# Fitting a minibinder to an anti-sigma factor antagonist

An arginine, long and positively charged, sits beside a largely hydrophobic patch on the anti-sigma factor antagonist from Actinomycetes. This mostly helical surface is the target for a 70-residue minibinder, which meets it mainly through its second and fourth helices.

Target sequence: MEVSVTSRRSGDRTVVHVVGEIDVYTAPALREELAAQQEGAPVHLVVDLTEVPFMDSTGLGVLVGALKRARTTGGDLRLVIDQEKVLKVFRITALTQVFQIHATLDEALAAEQAVAADED

Starting binder: SEEIKQALQKMIIATLEEVIRIAKEKGDATLLEIGEPLRNLVESPEFGKMTEKDLRFALSAAKEFLKEVQ

Each candidate below makes one or two changes to the best design so far and is compared with it. All structures and shifts in binding are a computer model's predictions, not experimental observations.

## 1. F57V+F65V

Two phenylalanines on the binder's fourth helix shrink to valine. Phe57 lies against the target's Asp56, Ser57, Leu60, Val89, Ile92 and Thr93, and Phe65 against its Leu60, Val64 and Leu95.

Predicted binding is reduced, so the starting design stays. Val57 reaches only target Ile92, and Val65 just grazes Val64. Giving up both rings at once probably leaves too much hydrophobic surface uncovered.

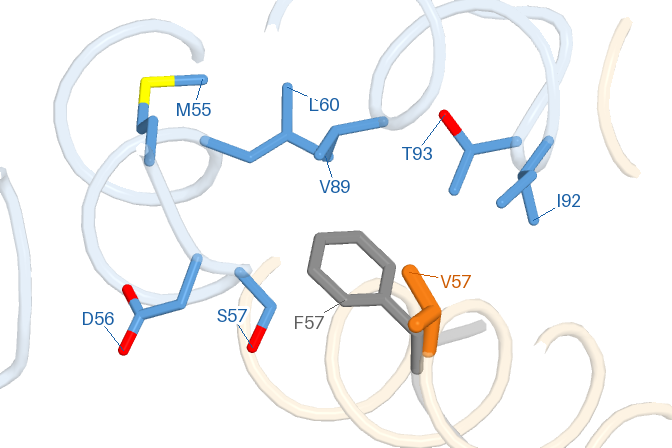
F57V among target residues including Leu60, Val89 and Ile92, with the old side chain in gray, the new one in orange and the target in blue. The close-ups each come from a single predicted structure, whose polar contacts are dashed; some don't hold up in repeat predictions, and the text doesn't count them.

## 2. E33K+A58V

Glu33, on the binder's second helix, forms a salt bridge with target Arg71. Ala58, on the fourth, only brushes the target's Ile92 and Thr93.

The pair is predicted to be helpful, and both changes carry forward. Val58 now rests on target Ile92, as does binder Met50, while Lys33 puts a positive charge near Arg71. The added packing plausibly outweighs that repulsion, though this candidate alone cannot separate the two changes.

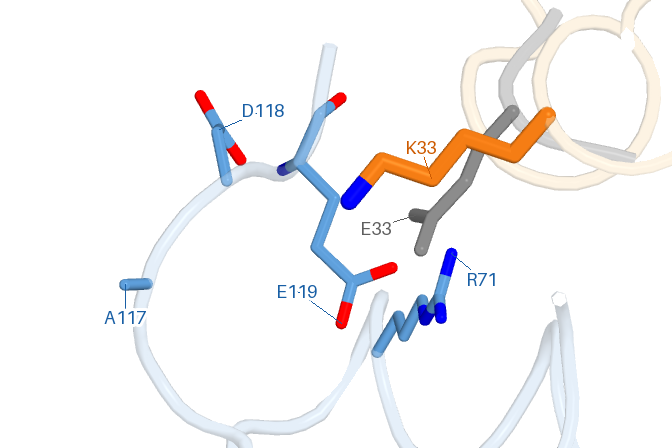
E33K beside the target's Arg71, Asp118 and Glu119.

## 3. T30Y+E64Y

Tyrosines replace Thr30, which touches the target's Leu67, Lys68 and Arg71 from the binder's second helix, and Glu64, which touches target Ser57 and Thr58 from the fourth.

This is a far poorer predicted binder, and it is set aside. Tyr30 keeps the same neighbors, while Tyr64 meets target Thr58 and Gly61. Elsewhere, binder Leu41 gains contact with target Ile92, and binder Ser60 hydrogen-bonds to target Ser57. However, binder Glu68 loses both its salt bridge to target Arg31 and its backbone hydrogen bond to target Lys68. One or both bulky rings may shift the fit enough to loosen this polar anchor.

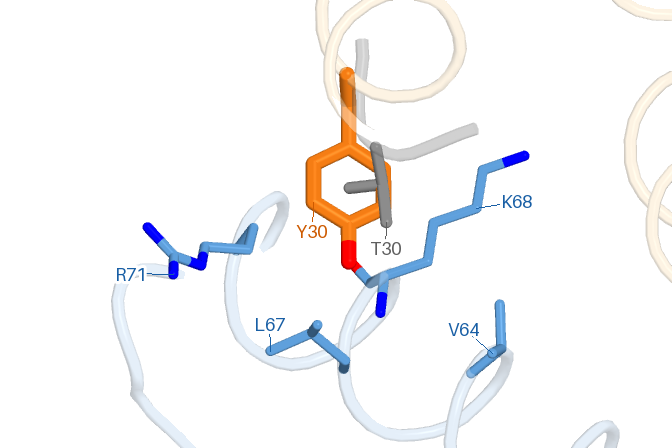
T30Y with the target's Val64, Leu67, Lys68 and Arg71.

## 4. K33E

Binder Lys33, which sits close to the similarly charged Arg71 of the target, returns to glutamate.

Predicted binding is greatly improved, making this the best design so far. The salt bridge is back, and the binder's Leu31 and Leu41 pick up contacts with target Val64 and Ile92, respectively. Relief from repulsion near Arg71 may matter more than the bridge itself. This design differs from the start only by A58V, so its predicted advantage over the start belongs to that valine.

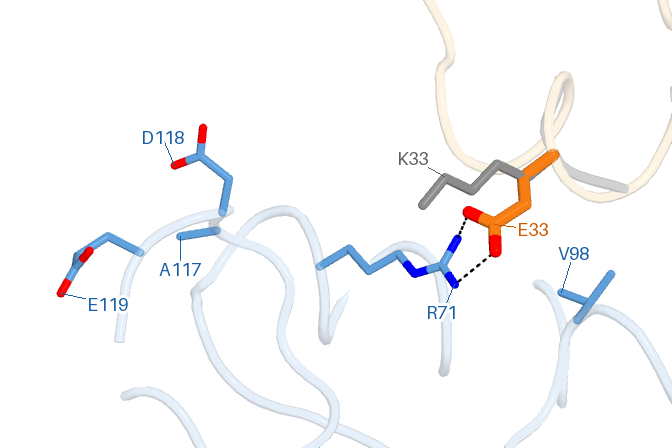
K33E near the target's Arg71, Val98 and Glu119.

## 5. P37K

Pro37 lies within the binder's second helix, against target Gln97. Here it becomes lysine.

The change is predicted to be helpful and joins Val58 in the best design so far. Lys37 still touches Gln97 and adds a hydrogen bond to its backbone. Along the same helix, Thr30 hydrogen-bonds to target Arg71, Glu33 reaches target Val98 and Leu41 reaches target Ala94, although binder Met50 and Glu68 give up some packing. Proline lacks the backbone hydrogen that helices use to hold together, so the benefit may come mostly from removing it and letting the helix settle.

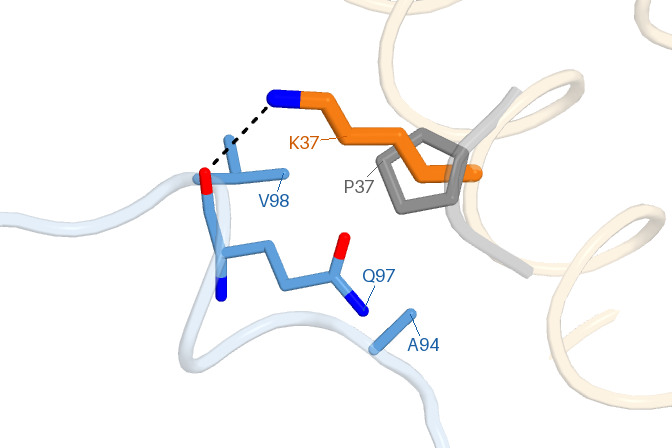
P37K next to the target's Ala94, Gln97 and Val98.

## 6. D54W

Asp54, on the binder's fourth helix, makes a salt bridge with target Lys88 and touches Ile92. Tryptophan takes its place.

Predicted binding is essentially unchanged, and Asp54 stays. The ring spreads over the target's Lys88, Val89 and Ile92. Binder Met50 regains Ile92, while binder Phe57 loses touch with it and with target Ser57. New packing seems roughly to repay the lost contacts.

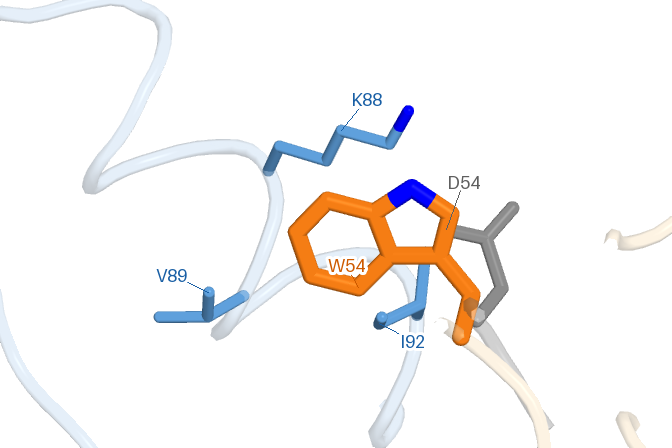
D54W against the target's Lys88, Val89 and Ile92.

## 7. T30V+E33R

Both binder residues engage target Arg71. Thr30 hydrogen-bonds to it while touching Leu67 and Lys68, and Glu33 pairs with its charge while touching Val98.

Together the changes are predicted to be harmless, but without a gain they are not kept. Val30 preserves the packing. Arg33 contacts target Val98 and Glu119 and bonds to the backbone of Gln97, which binder Lys37 no longer does. Unlike the earlier lysine at position 33, arginine finds other partners, which may explain why its positive charge is tolerated.

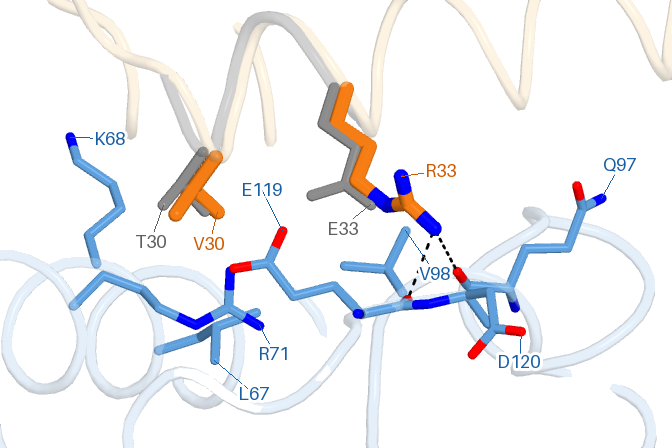
T30V+E33R with target residues including Lys68, Arg71, Gln97 and Glu119.

## 8. K37L

Leucine replaces binder Lys37, which leans on target Gln97 and hydrogen-bonds to its backbone.

This is an equally good predicted binder, so lysine remains. Leu37 touches Gln97 without the hydrogen bond, and binder Glu33 slips off target Val98. The result supports the idea that position 37 benefits from losing proline more than from any particular bond.

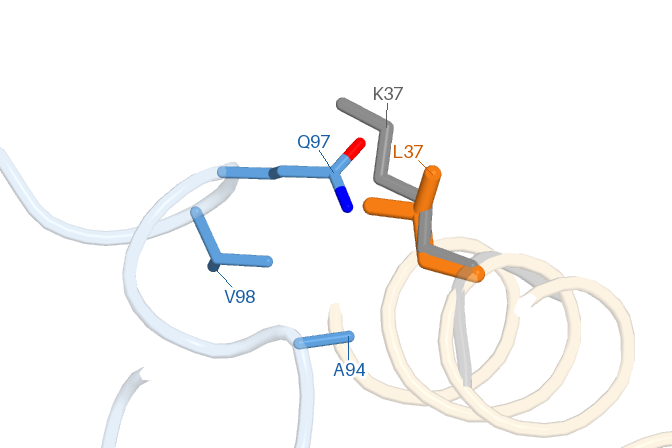
K37L beside the target's Ala94, Gln97 and Val98.

## 9. S60E+F65I

On the binder's fourth helix, Ser60 hardly reaches target Ser57, while Phe65 covers target Val64 and Leu95.

Predicted binding stays about level, and neither change is adopted. Glu60 remains at the margin, Ile65 has no consistent partner, and binder Glu68 comes into contact with Val64. The ring at position 65 appears dispensable here, perhaps because Phe57 and Val58 still supply packing.

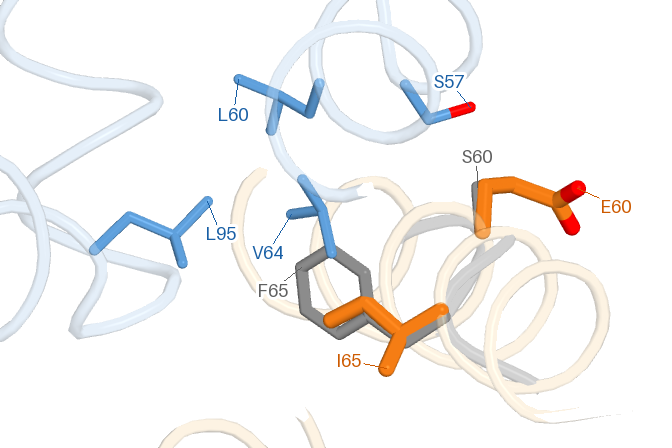
S60E+F65I with the target's Ser57, Leu60, Val64 and Leu95.

## 10. L31V+E33Y

Leu31, on the binder's second helix, touches target Val64 and Lys68. Nearby, binder Glu33 holds its salt bridge with Arg71 and rests on Val98.

The combination is predicted to be harmless and is not carried forward. Val31 retains only Lys68, Tyr33 lies against target Val98 and Asp120, and binder Lys37 lets go of Gln97. The tyrosine's broad surface may offset these losses.

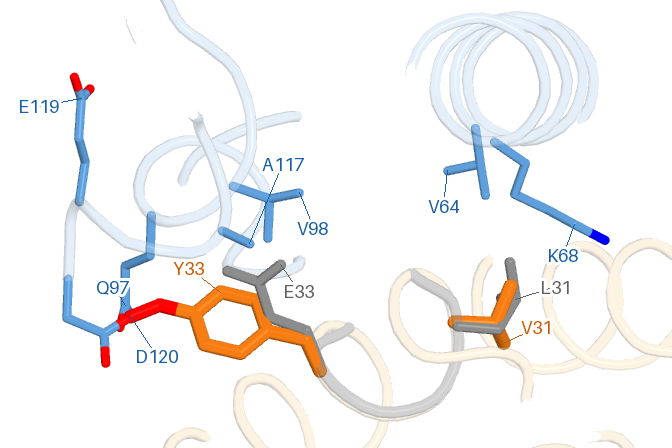
L31V+E33Y among target residues including Val64, Lys68, Val98 and Asp120.

## 11. L41Y

Farther along the binder's second helix, Leu41 sits against target Ile92 and Ala94. It becomes tyrosine.

With predicted binding about the same, leucine is retained. Tyr41 touches the same two residues, while binder Lys37 loses its packing against Gln97. There seems to be room for a ring, but little extra for it to grip.

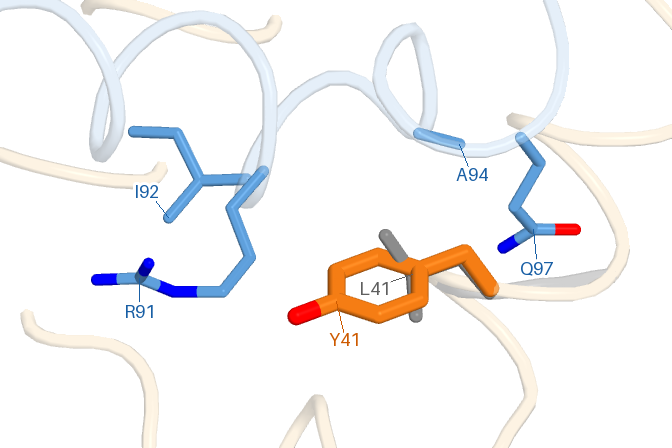
L41Y near the target's Arg91, Ile92, Ala94 and Gln97.

## 12. K37N+V58Q

Two polar amides replace binder Lys37, which bonds to the backbone of target Gln97, and binder Val58, which rests on target Ile92.

The result is a comparable predicted binder, and the best design so far stands. Asn37 only skims the target, and binder Leu38 loses contact with Ala94. Gln58, however, hydrogen-bonds to the backbone of Ile92. That bond may substitute for valine's packing, offering a second way to hold the same residue.

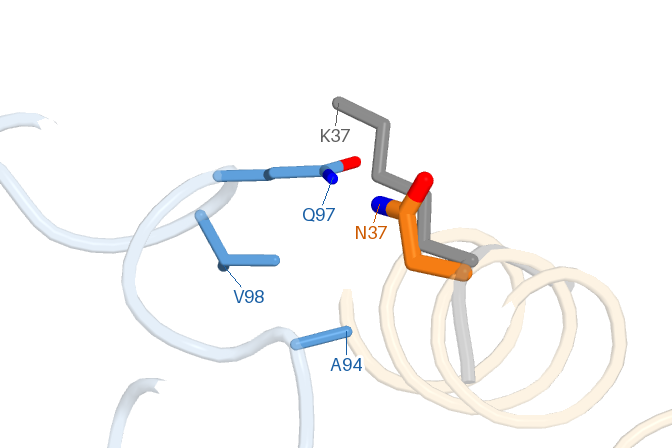
K37N with the target's Ala94, Gln97 and Val98.

## 13. S60D

Binder Ser60, in only faint contact with target Ser57, becomes aspartate.

The change is predicted to be harmless, and serine stays. Asp60 is just as loosely engaged, so its new charge probably has little to act on.

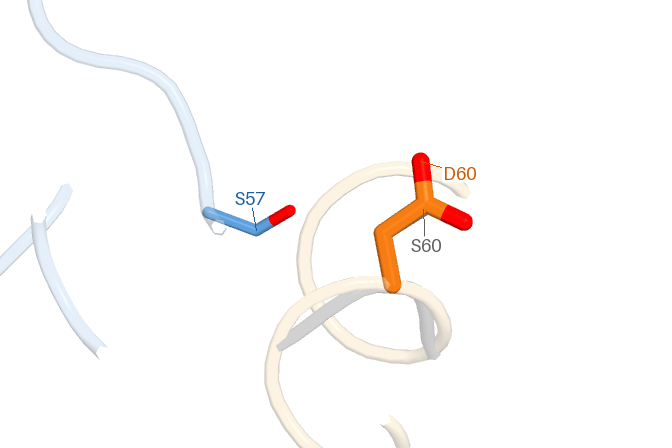
S60D opposite the target's Ser57.

## 14. E33V+F57M

Valine replaces binder Glu33, the partner of target Arg71 and Val98. Methionine replaces binder Phe57, which spans the target from Asp56, Ser57 and Leu60 to Val89, Ile92 and Thr93.

Predicted binding is about unchanged, and neither is kept. Val33 makes no lasting contact, and the second helix loses hydrogen bonds to Arg71 and Gln97. Met57 keeps most of the ring's neighbors, missing Leu60 and Thr93, and binder Ala61 picks up the latter. Flexible, hydrophobic methionine is a plausible stand-in for phenylalanine, but the contacts do not explain why the polar losses cost so little.

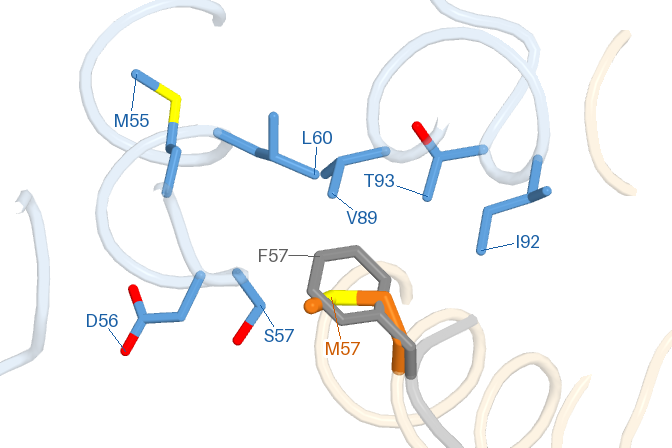
F57M among target residues including Asp56, Leu60, Val89 and Ile92.

## 15. D28S+F57V

Asp28, in a binder loop, lies against target Lys68 and forms a salt bridge with it. It becomes serine, while binder Phe57, with its broad footprint around target Leu60, Val89 and Ile92, becomes valine.

The pair is predicted to be harmless, though it is not adopted. Ser28 scarcely reaches Lys68, and Val57 touches only Ile92. Meanwhile, the binder's Met50, Ala61 and Glu68 gain contacts with target Ile92, Thr93 and Val64, respectively. F57V was also part of the harmful pair in candidate 1, but here Phe65 is intact and Val58 and Lys37 are present, which may cushion the loss.

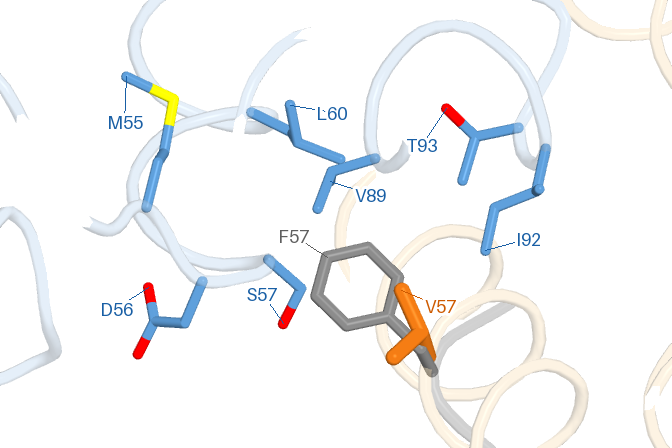
F57V with target residues including Leu60, Val89, Ile92 and Thr93.

## 16. L41E

Binder Leu41, a hydrophobic neighbor of target Ile92 and Ala94, changes to negatively charged glutamate.

Predicted binding holds steady, so leucine stays. Glu41 hydrogen-bonds to target Gln97, and binder Met50 takes up contact with Ile92. Together these likely make up for the leucine's packing.

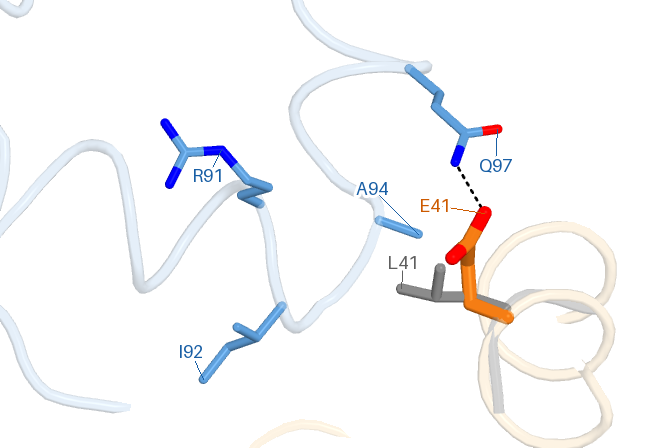
L41E beside the target's Arg91, Ile92, Ala94 and Gln97.

## 17. S60A

Alanine removes the hydroxyl from binder Ser60, which only grazes target Ser57.

This is neither a better nor a poorer predicted binder, and it is not kept. Ala60 makes the same glancing contact, suggesting that the hydroxyl contributes little.

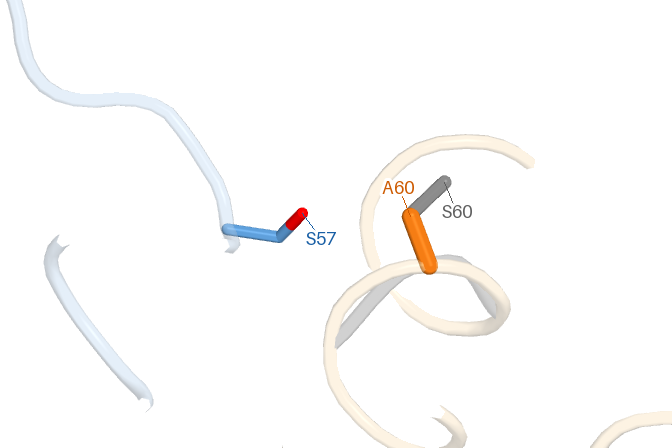
S60A next to the target's Ser57.

## The best design

The best design overall is candidate 5. It differs from the start by P37K+A58V and is a far better predicted binder, with a confidently modelled interface.

Final sequence: SEEIKQALQKMIIATLEEVIRIAKEKGDATLLEIGEKLRNLVESPEFGKMTEKDLRFVLSAAKEFLKEVQ

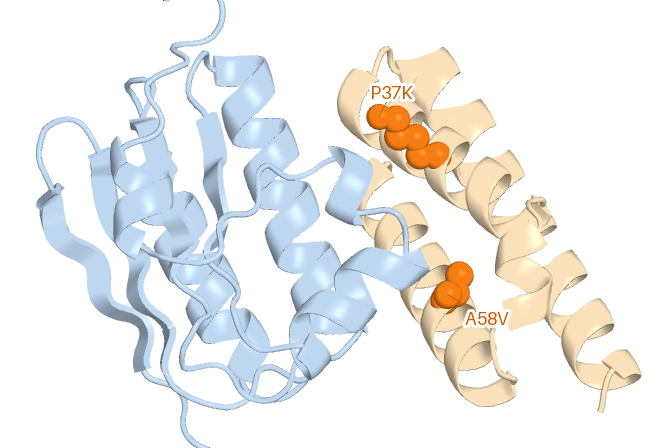
The final complex, with the target in pale blue, the binder in pale orange and the changed side chains, Lys37 and Val58, as orange spheres.

## What this target wants from a binder

The predictions favor hydrophobic coverage from two helices. The binder's Leu31, Ile34, Leu38 and Leu41 on one, and Phe57, Val58 and Phe65 on the other, cover the target around Leu60, Val64 and Val89 through Val98. Position 58 does better with a side chain that engages target Ile92: valine beats alanine, and glutamine is tolerated in a paired change. Position 37 does better without proline, with lysine and leucine serving about equally. Positions 41 and 60 accept varied chemistry.

Around this core, the binder's acidic Asp28, Glu33, Asp54 and Glu68 meet the target's Lys68, Arg71, Lys88 and Arg31, respectively. Each of the first three bridges disappears in some candidate with little predicted cost. The Glu68 bridge is lost only in a far poorer predicted binder, so it seems worth preserving, although no change tests it directly.

The predictions argue against lysine at position 33 beside target Arg71, against tyrosines at both 30 and 64, and against cutting both Phe57 and Phe65 down to valine.